# Single and paired mutations in a minibinder against a GH15-like domain

Target, a GH15-like domain-containing protein from Acidobacteriota: MCWTALDRLLALSEKGMLAGVPREWFTTERERIRKQIQARGWNEKIQSYVSTLDGDQVDASLLRIPWYGFEPANSNRMQRTYQRICEKLGSDSLLFRYPAQPAEGAFGICSFWGVEHLAIGGGTAKQAHQRFQQLLHYQNDVGLFAEEIDPKTGDALGNFPQAFTHVGLISAAFSLQERDRQQAPPASKTGEDVRSAGQEARA

Starting binder, a 70-residue minibinder: FYFSFEVFKDDNGDFTIVFSFEDEDGNDFDFELRIFRDKDGRFDFSTFFTGDGDDPEDFLLFLELLLDFF

This is the structural model for those sequences.
């Protein structure tokens, strides 16, 4: 969060969209936070980023690290983090947010984060499409997705329908289409996919 | 900003989700996601994006803001 806020303010300042930004102070603070996350947010024993500094637990929200542009999705650390999340939090194509809780199912939005991670560089386009295709089976008979899904039964749990699950669905679909477009010959001037280009530039 | 989505069922029984949003400046964006079965029975999808201008940065910023509330 804090790294992302500073990074976005500095990017807007560089584009001339903000005035009066103390760029040197924000740049210094952004780099201080980066160093803390790199040193204390990585656990050498489990070979993964972790949900708390100096911790040992994974959280599906760690897949937001490349999405925010902190580190590329294809980095060694993120490939290992993705592997650990799938091992600890995965059931087929579904992802739990945390290590299992008694009353919770896998979260739809977290599961679509798994697809999006592959799409933005964490895997091949084929892997991302295959995982997305598997998740589309959880669409119900009126075309909607629930907040949580019981991985054993496929039953909808939690709020239904849930807006954030559908935002995750749309973001994953958008990232898949942008991944496929980048593999085609370059189109003439449109805005670039900021997340894909920004991730490579920011790493 | 405002966002909404609607689900439409076509004559084949396939669903289209239209995700619509409008920022405070009145810029409108629509993202259509059609989910269907291919001839092998596997799920597949197609998308159609329309908006004020062709800049996906505004759409990405909108998604970022929404996802921060989770």
């Amino acid at each position: 969060m804090c790294w992302t806020a500073l990074d976005r303010l500095l990017a807007l300042s560089e584009k001339g969209m903000l005035a009066g930004v103390p760029r040197e102070w924000f740049t210094t603070e952004r780099e201080r936070i980066r160093k803390q996350i790199q040193a204390r947010g990585w656990n050498e024993k489990i070979q993964s980023y972790v949900s708390t500094l100096d911790g040992d637990q994974v959280d599906a929200s760690l897949l937001r690290i490349p999405w925010y542009g902190f580190e590329p999705a294809n980095s060694n650390r993120m490939q290992r983090t993705y592997q650990r999340i799938c091992e600890k939090l995965g059931s087929d194509s579904l992802l739990f947010r945390y290590p299992a809780q008694p009353a919770e199912g896998a979260f739809g939005i977290c599961s679509f984060w798994g697809v999006e991670h592959l799409a933005i560089g964490g895997g091949t386009a084929k892997q991302a499409h295959q995982r997305f295709q598997q998740l589309l089976h959880y669409q119900n008979d009126v075309g909607l997705f629930a907040e949580e899904i019981d991985p054993k039964t496929g039953d909808a749990l939690g709020n239904f329908p849930q807006a954030f699950t559908h935002v995750g669905l749309i973001s994953a679909a958008f990232s898949l289409q942008e991944r496929d477009r980048q593999q085609a010959p370059p189109a003439s001037k449109t805005g670039e996919d900021v997340r894909s280009a920004g991730q490579e530039a920011r790493a | 900003f405002y966002f909404s989505f609607e689900v439409f069922k076509d004559d084949n029984g396939d669903f289209t989700i239209v995700f619509s949003f409008e920022d405070e400046d009145g810029n409108d964006f629509d993202f259509e996601l059609r989910i269907f079965r291919d001839k092998d029975g596997r799920f597949d999808f197609s998308t159609f994006f329309t908006g004020d201008g062709d800049d996906p940065e505004d759409f990405l910023l909108f998604l970022e803001l929404l996802l921060d509330f989770f």

## The site and the starting interface

The target surface is mostly helical. One part is greasy, built from the target's L169, I170, A173 and F174, with F132 and L136 alongside. A second is aromatic and charged, with R64, W67, Y68, W113 and E116. A loop from Q139 to E147 borders the site.

The binder met it with a four-stranded sheet and one long helix. On the sheet, F31, L33 and F45 covered the greasy helices, while I35 reached L136 and Q139. On the helix, L66 and L67 sat against V167, E57 paired with K15, and E64 paired with R8 beside W67 and Y68. At the chain's end, F70 filled a pocket lined by F107, I109, W113 and F164. Both chains reuse the same numbers, so each residue is assigned to its chain below.

Structures and binding changes alike were computed, and no measurement has confirmed them. Each step changed the working design, meaning the best one so far.

## L33F

The first mutation fell on the binder's third strand, where L33 lay against the target's L169 and A173. The binder bearing L33F was predicted to engage the target less tightly than the working design did, so leucine stayed. The model gave no placement of F33 it could trust, so its contacts cannot be read. Phenylalanine is bulkier than leucine, and the space there may not have admitted it.

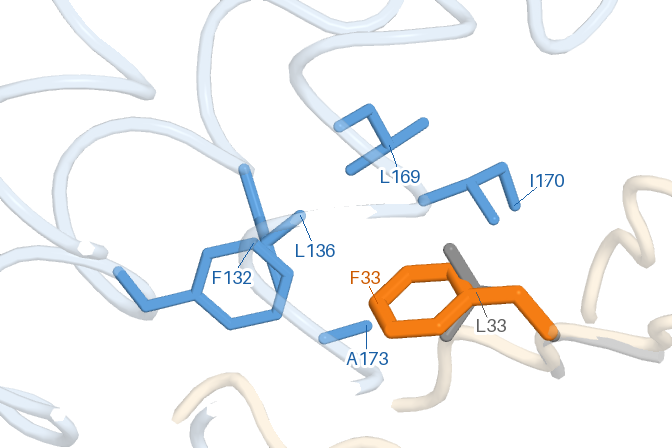
Binder L33F laid onto the earlier design's pose, old side chain gray and new one orange, with target residues F132, L136, L169, I170 and A173 in blue. Here and below, any dashes link polar atoms that lie close in one sampled model; the text goes by what most predictions agree on, which may be fewer bonds.

## I35E

Further along the same strand, I35 touched the target's L136 and Q139. The I35E variant showed poorer predicted binding, and isoleucine was kept. Again no reliable placement emerged. A likely reason is that glutamate brings a negative charge to a spot where isoleucine had greasy contact with L136.

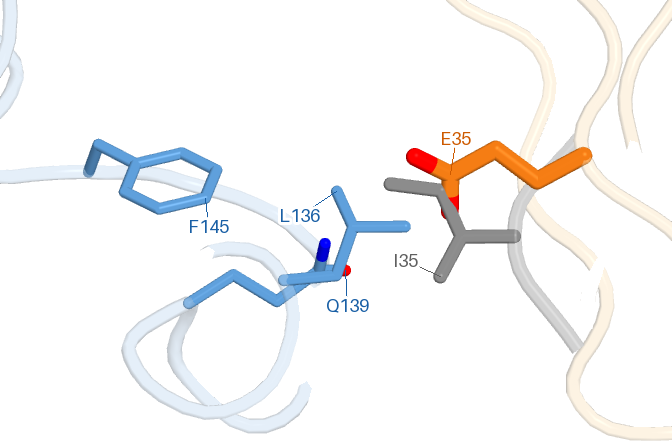
Binder I35E with target residues L136, Q139 and F145.

## I35L

The same position then received leucine, a far milder change, in place of the isoleucine touching L136 and Q139. Per the model, I35L probably impaired recognition of the target, and it was set aside. The pose was too uncertain to show why. Leucine is as greasy as isoleucine and about the same size, so the difference may lie in where the side chain branches.

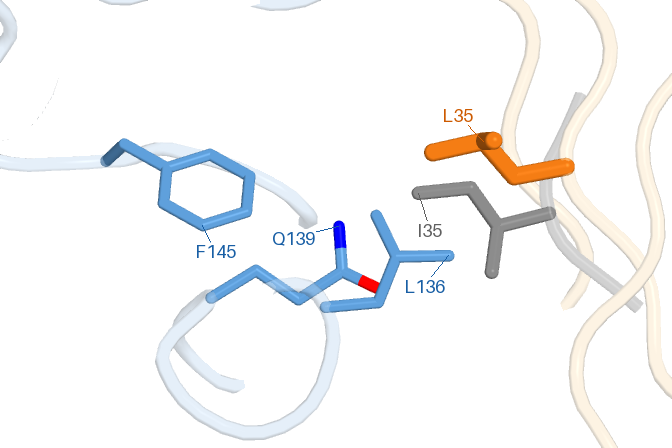
Binder I35L with target residues L136, Q139 and F145.

## E64H

This mutation moved to the binder's helix, where E64 formed a salt bridge with the target's R8 and lay against W67 and Y68. With E64H, interaction with the target was predicted to be strongly favoured, and histidine entered the working design. H64 gave up the salt bridge but kept W67 and gained a hydrogen bond to the target's E116. The binder also shifted, bringing F49 onto F174 and P56 onto E178. Replacing an acid near E116 with a side chain that can hydrogen-bond to it probably helped.

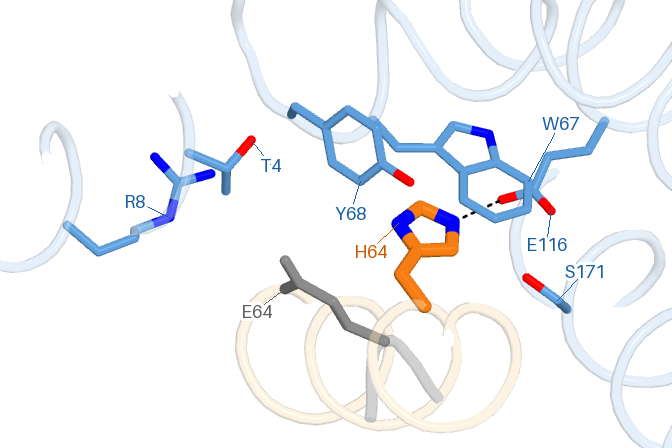
Binder E64H with target residues T4, R8, W67, Y68, E116 and S171.

## D44F with L66W

Two mutations came together here. On the fourth strand, D44 hydrogen-bonded to the target's Q133; on the helix, L66 rested on V167. The binder bearing both was predicted to engage the target far less tightly than the working design did, and neither was kept. F44 only grazed G198, W66 held no lasting contact, and the pose moved. Phenylalanine's side chain cannot replace aspartate's hydrogen bond, and tryptophan may be too large for leucine's place, but the pair cannot be divided into separate effects.

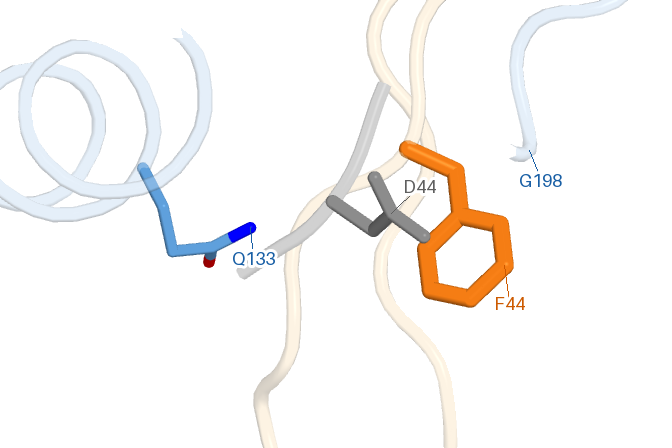
Binder D44F with target residues Q133 and G198.

## T47L

Also on the fourth strand, T47 sat against the target's Q177. The T47L variant showed poorer predicted binding, and threonine remained. L47 actually reached more greasy surface, touching I170, A173 and F174, and its backbone hydrogen-bonded to Q177. But the pose shifted, and F31, F49 and P56 lost contacts with A173, F174 and E178 respectively. Those losses may have outweighed what leucine gained.

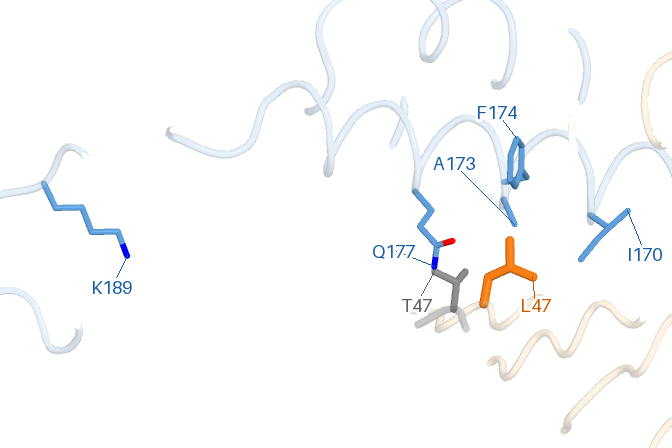
Binder T47L with target residues I170, A173, F174, Q177 and K189.

## S46T with L65H

Neither original residue, S46 on the fourth strand or L65 on the helix, held a steady contact with the target. Per the model, the pair probably left recognition of the target about as it was, and the working design did not change. T46 still had no lasting contact, and H65 merely brushed R8. With so little touching the target before or after, a small effect is unsurprising.

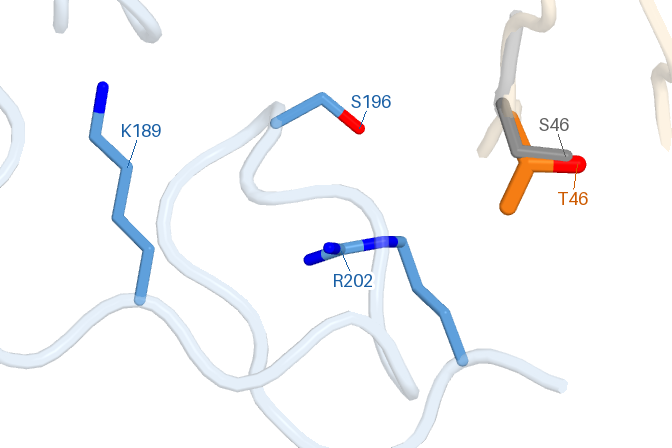
Binder S46T with target residues K189, S196 and R202.

## H64I with L66M

This pair returned to the helix. The working design's H64 touched W67 and hydrogen-bonded to E116, while L66 lay on V167. With both mutations, interaction with the target was predicted to be strongly disfavoured, and both were dropped. No trustworthy pose came with the result. Isoleucine's side chain cannot form the hydrogen bond to E116, which may be part of the cost; the share due to L66M is unknown.

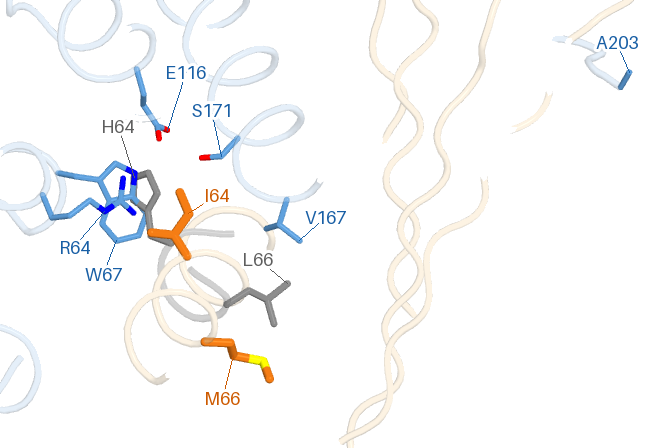
Binder H64I and L66M with target residues R64, W67, E116, V167, S171 and A203.

## F48E with D68S

F48, on the fourth strand, only skimmed the target's Q177. D68, near the helix's end, made a salt bridge with R64 and a hydrogen bond to Y68. The binder bearing both mutations was predicted to engage the target more tightly than the working design did, and both were carried forward. E48 still just skimmed Q177, and S68 made only slight contact with M1, T4, R64 and Y68. Elsewhere, D58 gained a salt bridge with K15, and F70's backbone a hydrogen bond to R97. The contacts at the two mutated positions do not explain the gain, and neither mutation was tried alone.

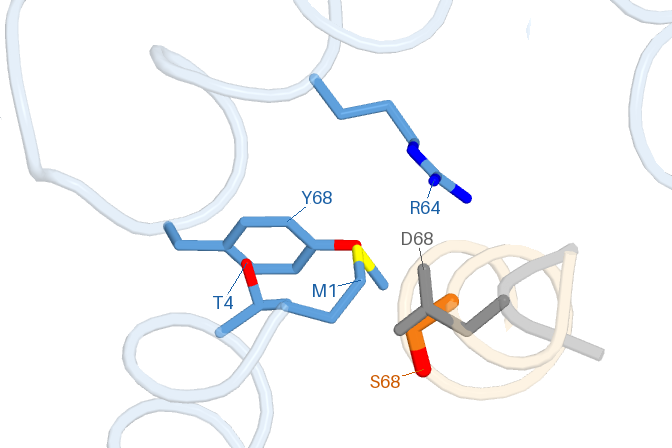
Binder D68S with target residues M1, T4, R64 and Y68.

## F5M

On the first strand, F5 lay against the target's H166. The F5M variant showed essentially unchanged predicted binding, and phenylalanine stayed. M5 kept H166 and added V167, while F15 lost its contact with Q139. Methionine is also large and greasy, which probably let it stand in for the aromatic ring.

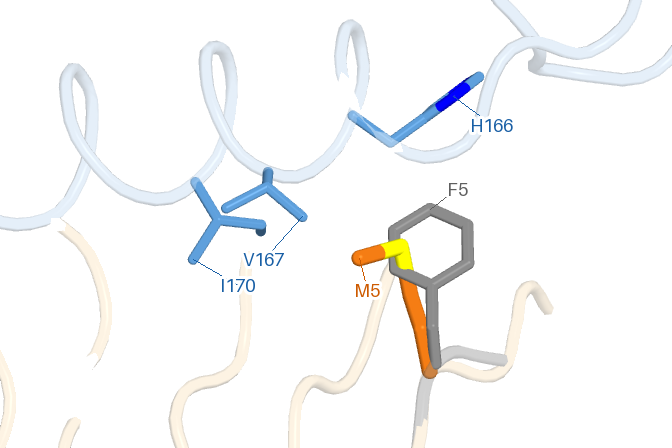
Binder F5M with target residues H166, V167 and I170.

## D44Y with S68E

Here D44, still hydrogen-bonded to the target's Q133, was changed along with S68, which had only slight contacts around R64 and Y68. Per the model, the pair probably impaired recognition of the target severely, and the working design kept both residues. Y44 had no steady contact, while E68 settled against Y68. I35 lost Q139, and F45 lost Q133 and L136. Losing the aspartate's hydrogen bond is a plausible contributor, though the mutations were not separated.

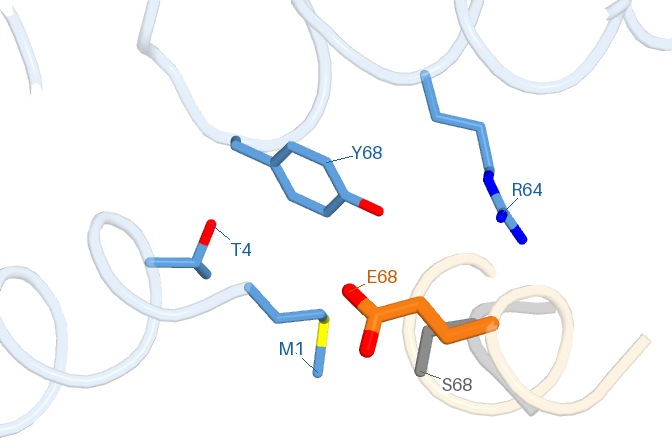
Binder S68E with target residues M1, T4, R64 and Y68.

## L33R

Position 33 was tried again. By now L33 touched the target's F132, L169, I170 and A173. With L33R, interaction with the target was predicted to be strongly disfavoured, and leucine was retained. The model could not place R33 with confidence. Arginine is long and charged, a probable mismatch for four greasy neighbours.

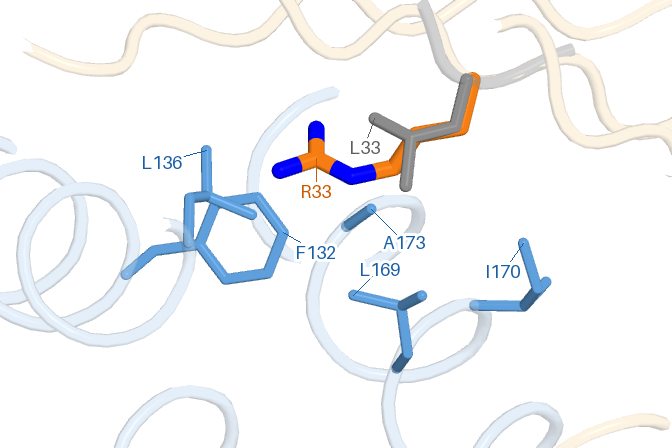
Binder L33R laid onto the earlier design's pose, with target residues F132, L136, L169, I170 and A173.

## L67Q

On the helix, L67 lay against the target's W67, I109, V167 and G168, and its backbone hydrogen-bonded to R64. The binder bearing L67Q was predicted to engage the target more tightly than the working design did, and glutamine was carried forward. Q67 kept the backbone bond and all those neighbours but G168, and added hydrogen bonds to W113 and S171. D58 lost its salt bridge with K15, and H64 its packing against E116. The added polar bonds, made with most of the packing intact, probably account for the gain.

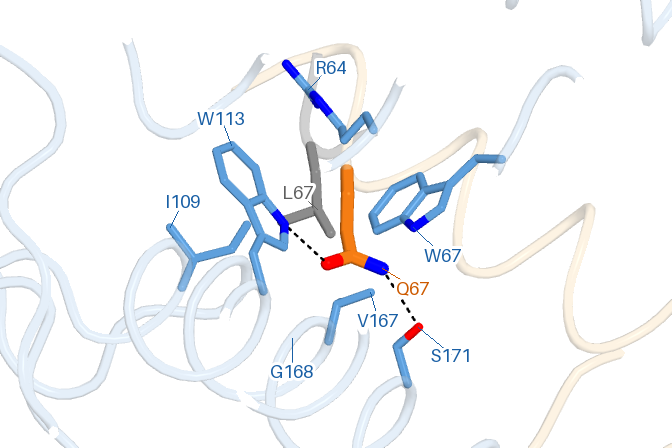
Binder L67Q with target residues R64, W67, I109, W113, V167, G168 and S171.

## I35A with F70Q

I35 now touched the target's L136, Q139 and F145, and F70 filled its pocket of F107, I109, W113 and F164. The variant with both mutations showed far poorer predicted binding, and neither was kept. A35 had no steady contact. Q70 held I109 and F164 and gained a backbone hydrogen bond to R97, but lost F107 and W113. The pose shifted, and F15 came away from the 141–143 loop. Both replacements cut greasy surface, a likely cause, though their shares cannot be told apart.

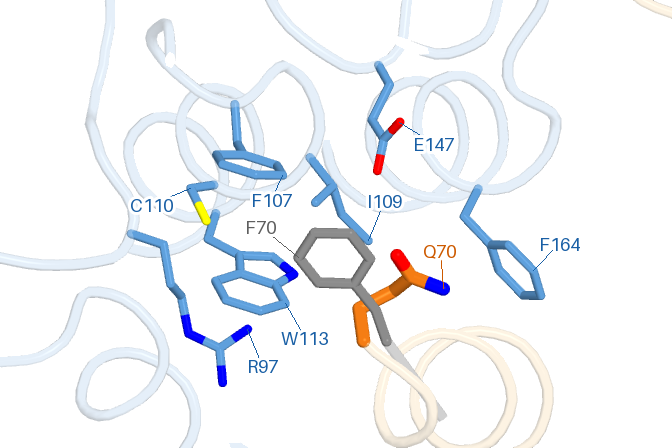
Binder F70Q with target residues R97, F107, I109, C110, W113, E147 and F164.

## S46T alone

S46 still had no steady contact with the target when this mutation was made by itself. The S46T binder was predicted to engage the target about as tightly as the working design did, so serine stayed. T46 had no lasting contact either. Threonine is only slightly larger than serine and also polar, so little was likely to change at a position away from the target.

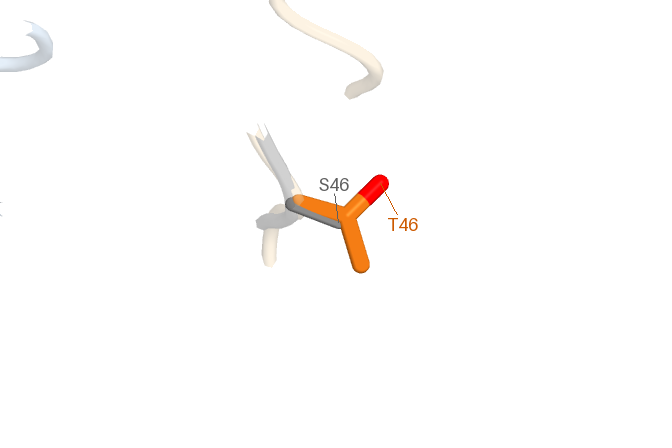
Binder S46T, with no target residue close enough to be drawn.

## The final design

The best design overall carried E64H, F48E, D68S and L67Q. It was predicted to bind far better than the starting binder, with a confidently modelled interface.

Final binder: FYFSFEVFKDDNGDFTIVFSFEDEDGNDFDFELRIFRDKDGRFDFSTEFTGDGDDPEDFLLFLHLLQSFF

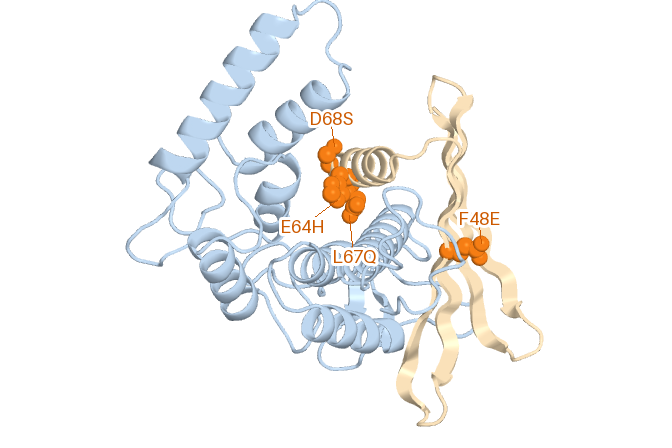
The whole final complex, target pale blue and binder pale orange, with the side chains that differ from the start as orange spheres.

## What this target wants from a binder

The predictions favor a greasy sheet face over the target's I170, A173 and F174. At binder position 33 they favor leucine: both a bulkier ring and a charged chain scored worse. At 35 they favor isoleucine over glutamate and leucine, and probably over alanine, which was tried only alongside F70Q. Position 5 seems more tolerant, accepting phenylalanine or methionine against H166.

The helix needs a mix. Position 64 favors histidine, which can lie on W67 and hydrogen-bond to E116; glutamate ranked well below it, and isoleucine did so in a pair. Position 67 favors glutamine, which can pack and hydrogen-bond at once. Leucine at 66 is the safer choice against V167, since both replacements failed, though always in company.

At the edges, aspartate at 44 is worth keeping for its bond to Q133, with the same caution about paired mutations. Threonine at 47 is preferred to leucine, a reminder that extra greasy contact does not pay if the rest of the binder shifts. An aromatic residue at 70 suits its pocket, though glutamine there was never tested alone. The gain from F48E with D68S belongs to the pair, and position 46 appears to matter little. What to avoid, above all, is charge or excess bulk against the greasy helices.